The target is the anti-CBASS protein Acb1 from Yersinia phage phiR1-RT.

Target sequence: MLTFDEAAEGLYVAAKYSELTLDAIEMLQRELKVPNPVPREKIHSTICYSRVMVPYSVASGSFEVATSGHLEVWNHGSSPLLVLVLDSDYLRCRHQYARAIGATHDFQDYTPHITLSYNVGVLKYPKEKYPIRVVLDREYKEPLKLDWADDLK

Starting nanobody sequence: QVQLQESGGGLVQAGGSLRLSCAASGRTSWINRMGWYRQAPGKEREFVATIYADGDAKYADSVKGRFTISRDNAKNTVYLQMNSLKPEDTAVYYCAAKERPPDGEDPGDGDETIYWGQGTQVTVSS

Structure prediction before any mutation:
Amino acid sequence: MLTFDEAAEGLYVAAKYSELTLDAIEMLQRELKVPNPVPREKIHSTICYSRVMVPYSVASGSFEVATSGHLEVWNHGSSPLLVLVLDSDYLRCRHQYARAIGATHDFQDYTPHITLSYNVGVLKYPKEKYPIRVVLDREYKEPLKLDWADDLK
Amino acid sequence: QVQLQESGGGLVQAGGSLRLSCAASGRTSWINRMGWYRQAPGKEREFVATIYADGDAKYADSVKGRFTISRDNAKNTVYLQMNSLKPEDTAVYYCAAKERPPDGEDPGDGDETIYWGQGTQVTVSS
């Protein structure tokens, strides 16, 4: 039972990408005929989803995030996700920065990626390394409102 | 999908101890936490304890200091060590696993999937 802390704040941090990167992502979604494609304005990569707030300093600028990745399908409840897993030193370093200042991470590993669809169904897709230049526009952060009462009920 | 199997329940005298186990099988890669709930006859199900994949644990106030949750990641198994048991702890104990993909669309939204075990009876006699 939650006695006096009905909500705790965590931290969400994401990378947002350049217009040219978004053009390339949309072209990939179109070429593969991705069902239920993530809209351009929602394309991002999560850097940090933390159950505690930390003083993360967001970056901005045209930093190179990745020059390649590969496609995977991830199962999520009843809906398979199509993701572009990024070969990204940038995102891994930014995640490690968050962890070094105390952020939590809900999973054992951190896998930098862009979600292309939250419900891909059955799609045949190339498995080999995919060259794509991914360039940062900015990092974005916001508080996470964590309702510990739902976990404590 | 995900299947949960509890074990370790039973009858114990007040002041005694029990250890519950819950093994998860199936597609477990997005289980970010596992835990225990309990339901006494005529009462609503209530939270007992949860443990995240990174080992962080949370407890209901009524069990803090008496119960300890732990996990073995290699076996996808969580344990609930219950010490100093009281008759008020008598309930069916349910294992739960909560699934959140690493990249949820909206941070903090509540669309997690919950999987439940079948329950194991714990009875604490005075």

Every structure and binding outcome described here comes from computation, not from laboratory measurement.

## Trial 1: D56T+P101N

D56T+P101N is predicted to weaken binding. In the starting binder, D56 in CDR2 forms a salt bridge with target R51, and P101 in CDR3 rests against target H76. The variant cannot be placed reliably, so the lost charge and lost proline rigidity are only possible causes. The starting design remains the current lead.

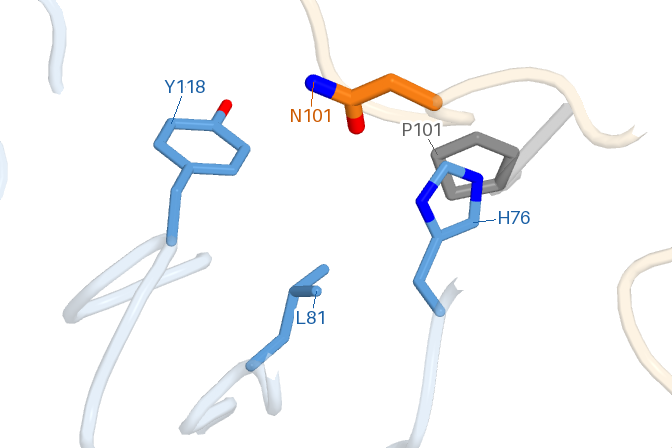
P101N beside target H76, L81 and Y118, with the old side chain gray, the new one orange and target residues blue. Dashes in these pictures mark polar contacts in a single prediction; the text counts only contacts that most of the models share.

## Trial 2: N32S+A53Y

With N32S+A53Y, predicted affinity rises sharply. In CDR1, S32 gives up a hydrogen bond to target D106 but still lies against D106 and F107. In CDR2, Y53 reaches target Q108 as well as the F107 that alanine touched. Binder W30 also meets F107, while E105 loses its salt bridge to target K42. Fuller burial of F107 may explain the gain, and both mutations are carried forward.

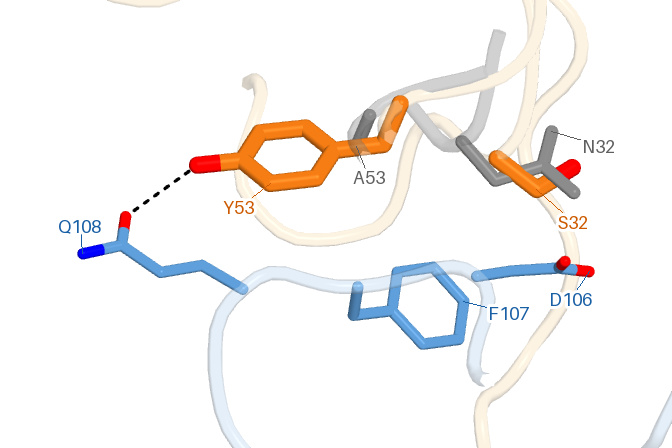
N32S+A53Y with target D106, F107 and Q108.

## Trial 3: I31V+P107Y

I31V+P107Y leaves predicted affinity about the same. Either side chain at CDR1 position 31 only grazes target D106 and F107. In CDR3, Y107 keeps proline's contact with target Y12 but not with L144, so the larger ring finds no additional partner. Neither mutation is kept.

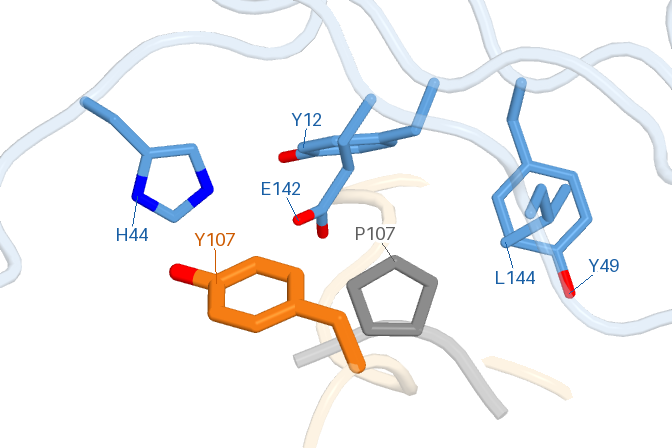
P107Y with target Y12, Y49 and L144.

## Trial 4: T50N+E112R

T50N+E112R makes the nanobody less likely to bind, by the model. CDR2 position 50 stays marginal, while R112 in CDR3 forms salt bridges with target D147 and D150, where glutamate had no lasting contact. Binder R33, however, switches from target D151 to D147, and W30 leaves target F107. The new charge pairs apparently fail to offset the other changes, and the current lead stands.

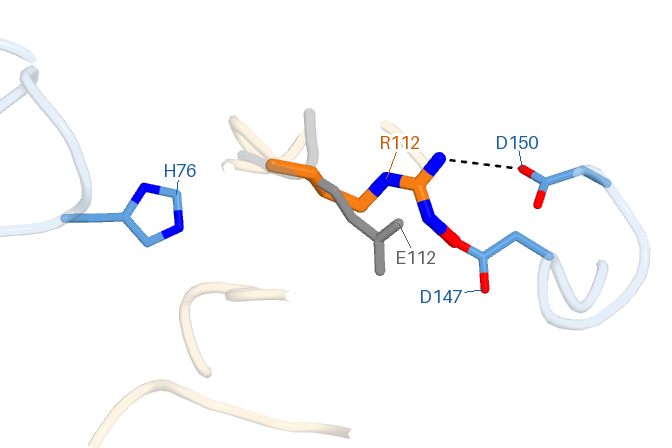
E112R with target H76, D147 and D150.

## Trial 5: Y52F+Y53R

Predicted affinity falls steeply with Y52F+Y53R. In the current lead's CDR2, Y52 lies against target R51, and Y53 against target F107 and Q108. The mutations remove a hydroxyl and replace a ring with a flexible cation, but no dependable pose emerges to show which matters. Both are dropped.

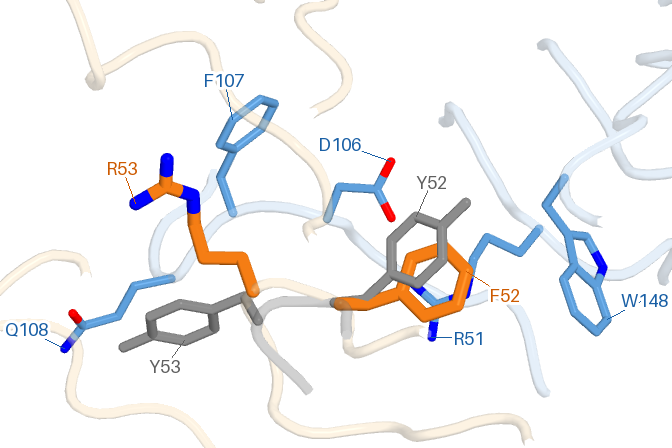
Y52F+Y53R with target R51, F107, Q108 and W148.

## Trial 6: K58Y+R100V

K58Y+R100V is predicted to weaken binding. Y58 in CDR2 keeps the contact with target W148 and adds F4. In CDR3, R100 lies along target Y49 and F107 and pairs with target D106, whereas V100 merely brushes H76 and F107, and the binder shifts. Losing arginine's reach and charge is the likelier cause, though it is not tested alone. The pair is set aside.

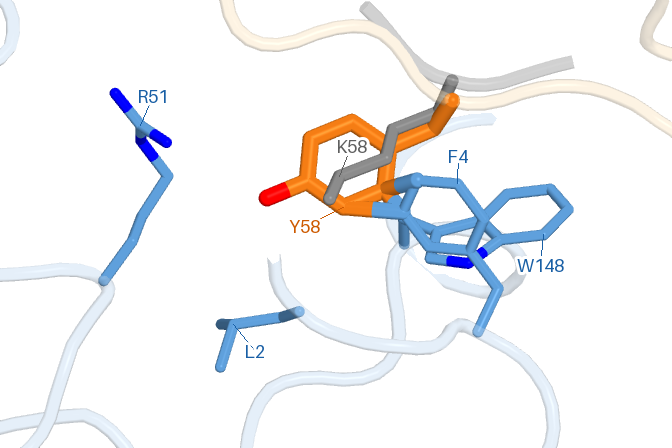
K58Y with target F4, R51 and W148.

## Trial 7: E105P

E105P makes little difference to predicted binding. This CDR3 residue trades contact with target Y118 for Y12, Y49 and L144, which suit proline's nonpolar ring. Meanwhile binder D103 loses target H113, and P107 loses target Y12. The gains and losses seem to cancel, and E105 stays.

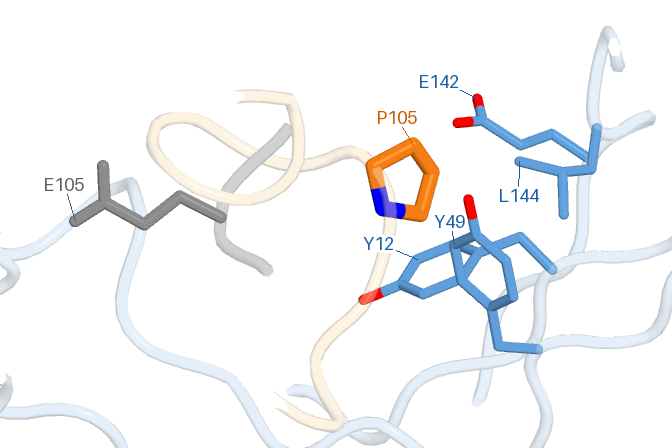
E105P with target Y12, Y49 and L144, the old binder overlaid on the new pose.

## Trial 8: K98H

With K98H, predicted affinity is essentially unchanged. K98 in CDR3 forms a salt bridge with target D151, while histidine finds no steady partner. The pose adjusts, bringing binder R27 and W30 to target N75. That salt bridge appears dispensable, or at least replaceable by other contacts. The current lead keeps K98.

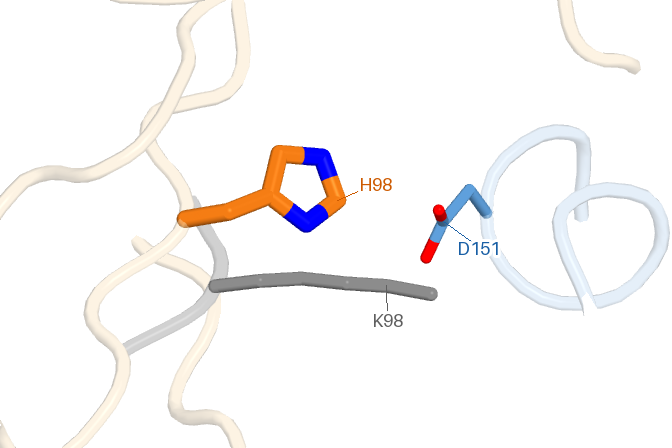
K98H with target D151.

## Trial 9: E99Y+D103Y

E99Y+D103Y lowers predicted affinity. In CDR3, D103 hydrogen-bonds to target H44, T46, T115 and Y118; tyrosine loses this network and instead leans on L81, H113 and Y118. Binder E99 touches target H76 and bonds to the G77 backbone, whereas Y99 rests on N75. The pose moves, suggesting that bulky rings substitute poorly for one or both carboxylates. Neither is retained.

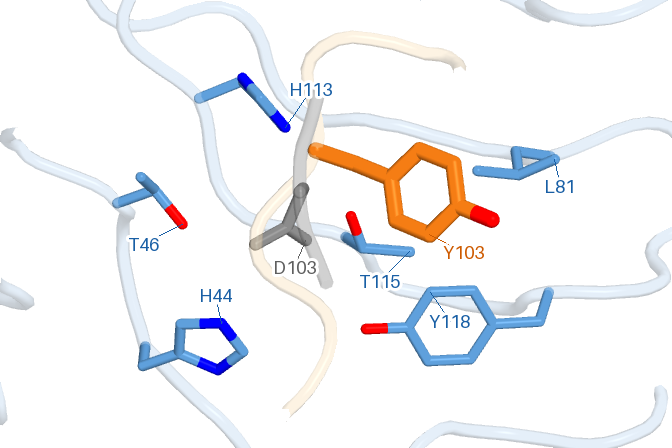
D103Y with target H44, T46, H113, T115 and Y118.

## Trial 10: G110P+T113Y

G110P+T113Y is predicted to strengthen binding. In CDR3, T113 only skims target H76 and G77, while Y113 settles against G77, whose lack of a side chain leaves room for a ring. Binder position 110 has no steady target contact before or after, so any benefit from proline may come through stiffening the loop. Their shares cannot be separated here, and both join the current lead.

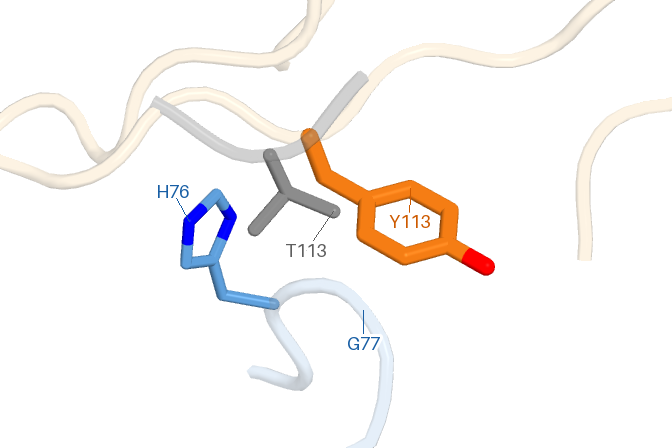
T113Y with target H76 and G77.

## Trial 11: S29I+P107M

The S29I+P107M variant is less likely to bind, by the model. CDR1 position 29 remains at the fringe of target F107. In CDR3, M107 leaves target Y12 for V38, K42, H44 and Y118, and binder Y113 loses target G77. The longer side chain may rearrange the loop at a cost, though the contacts do not settle this. Both mutations are discarded.

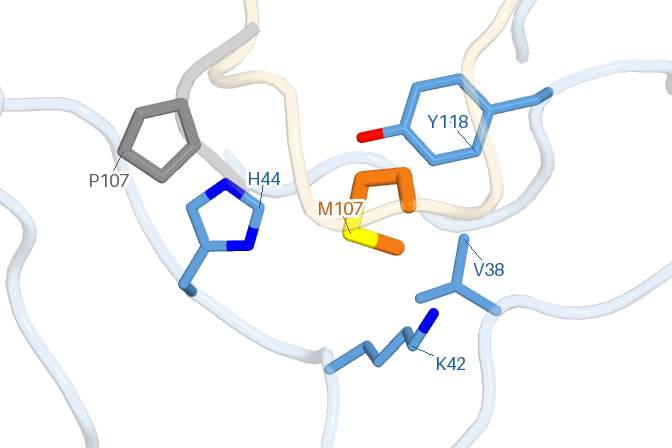
P107M with target V38, K42, H44 and Y118, the old binder overlaid on the new pose.

## Trial 12: E99Q+Y113L

With E99Q+Y113L, predicted affinity probably falls. Binder Q99 still touches target H76 but lacks glutamate's hydrogen bonds to H76 and the G77 backbone, perhaps because an amide is a weaker acceptor. L113 contacts target H76 in place of G77, and binder E105 comes close to the like-charged target E142. The current lead is unchanged.

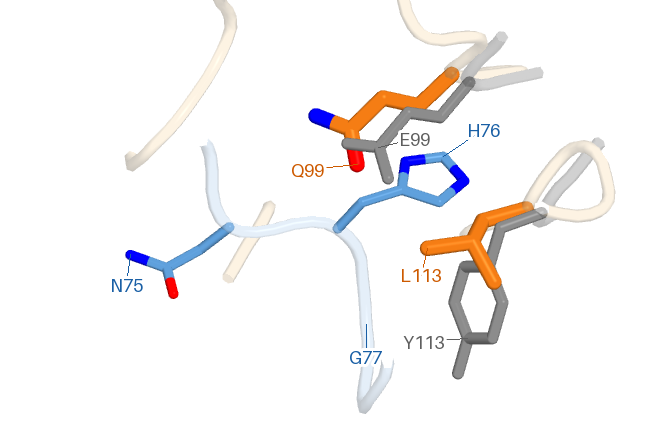
E99Q+Y113L with target N75, H76 and G77.

## Trial 13: Y53F+Y115S

Y53F+Y115S is predicted to weaken binding. Binder F53 preserves the contacts with target F107 and Q108, while S115 in CDR3 loses only a glancing touch on target G77. However, binder E99 also loses its hold on H76 and G77, so Y115 may help support that part of the loop. Both tyrosines stay.

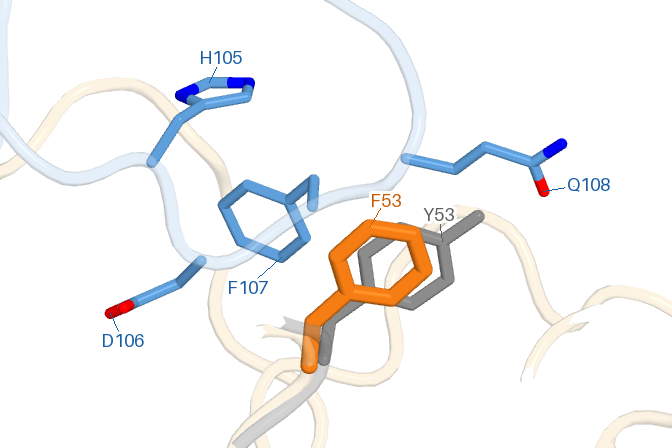
Y53F with target D106, F107 and Q108.

## Trial 14: G104P

G104P makes the nanobody more likely to bind, by the model. The CDR3 glycine scarcely reaches target Y12, T46 and Y118, whereas proline sits against Y49. Binder D103 gains contact with target T46 and a backbone hydrogen bond to Y118, and the backbone of binder P107 bonds to Y49. Proline plausibly both supplies nonpolar surface and positions its neighbors. The mutation is carried forward.

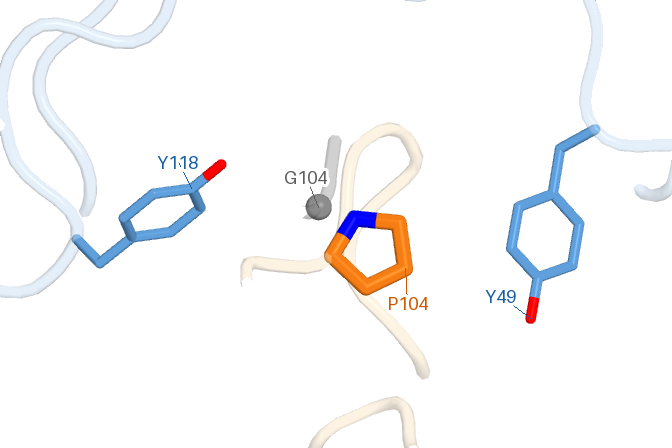
G104P with target Y49 and Y118.

## Trial 15: W30F+S32N

Predicted affinity holds roughly steady with W30F+S32N. In CDR1, F30 keeps the contact with target W74 and adds N75, while N32 regains its hydrogen bond to target D106. Binder R27 loses its bond to the N75 backbone. This tolerance of asparagine hints that A53Y mattered more in trial 2, without isolating it. The pair is not adopted.

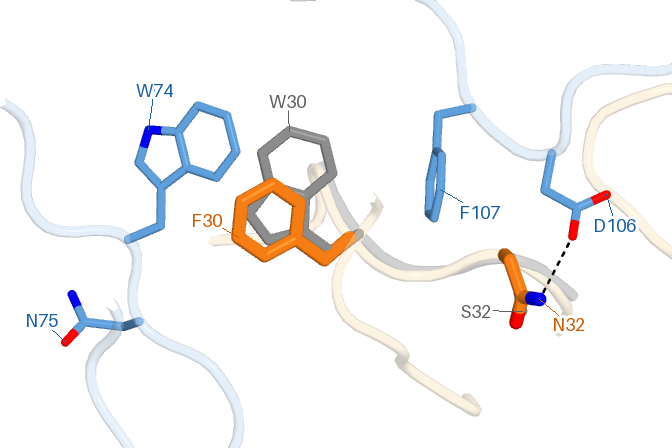
W30F+S32N with target W74, N75, D106 and F107.

## Trial 16: R100I+E105W

R100I+E105W is predicted to weaken binding greatly. Binder I100 retains target F107 but loses Y49 and the salt bridge to D106. W105 engages target K42 and Y118, yet binder P102 leaves F107, D103 loses packing against T46, and P107 loses its bond to Y49. As in trial 6, removing R100 is the suspected cause, although the bulky tryptophan may contribute. The current lead stands.

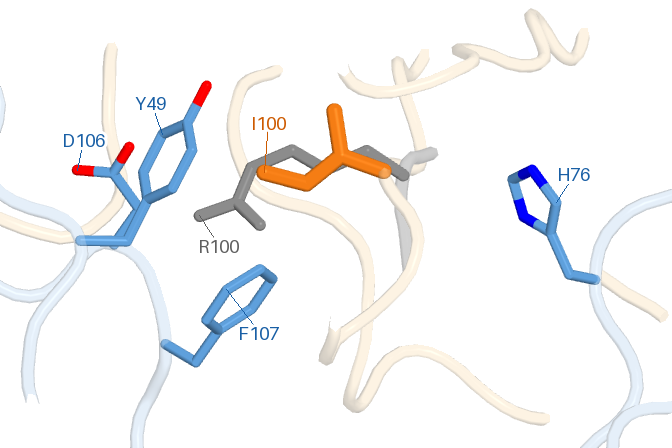
R100I with target Y49, D106 and F107.

## Trial 17: Y53R+Y113T

Y53R+Y113T leaves the nanobody about as likely to bind, by the model. Binder R53 loses target Q108 but still covers D106 and F107, adding a hydrogen bond to the D106 backbone. T113 largely withdraws from target G77, while binder Y115 bonds to that backbone, perhaps compensating. Arginine's acceptability here casts suspicion on Y52F in trial 5, though the backgrounds differ. Neither mutation is kept.

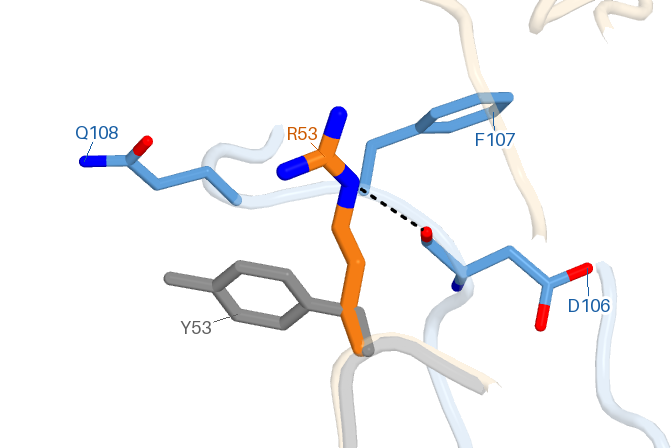
Y53R with target D106, F107 and Q108.

## The final design and what Acb1 favors

The best design comes from trial 14 and carries N32S+A53Y+G104P+G110P+T113Y. Its predicted affinity is far above that of the start, and its interface is modelled with confidence.

Final sequence: QVQLQESGGGLVQAGGSLRLSCAASGRTSWISRMGWYRQAPGKEREFVATIYYDGDAKYADSVKGRFTISRDNAKNTVYLQMNSLKPEDTAVYYCAAKERPPDPEDPGDPDEYIYWGQGTQVTVSS

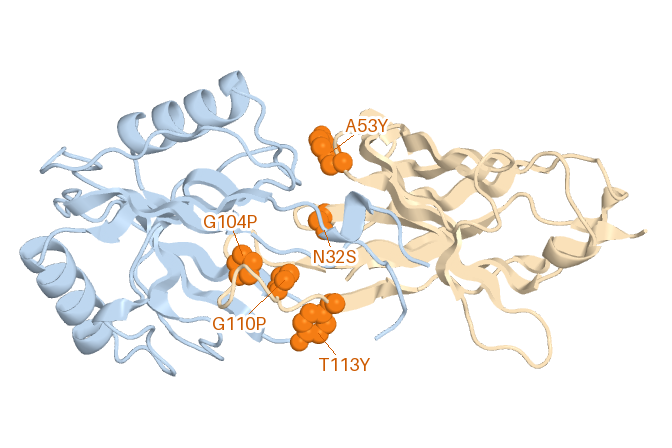
The whole final complex, with the target pale blue, the binder pale orange and side chains that differ from the start as orange spheres.

The predictions favor a CDR3 that combines polar anchors with compact, rigid packing. Binder position 103 suits a small carboxylate facing target H44, T46 and T115. Position 100 suits arginine, spanning target Y49 and F107 to pair with D106, and position 99 probably prefers glutamate at target H76 and G77. Proline at 104, against target Y49, is the only gain traced to a single mutation; P110 and Y113 are favored together.

Elsewhere, the predictions favor a large side chain at binder position 53 over target F107, with Y52, D54 and D56 retained around target R51. Either aromatic tried at position 30 can meet target W74, while the salt bridge from binder K98 appears optional.

The changes to avoid, all inferred from paired mutations, are short branched residues at 100, bulky rings at 99 and 103, and removal of the polar groups at 52 and 56 or the ring at 115. New peripheral contacts bring no predicted benefit in these variants when the central anchors are lost.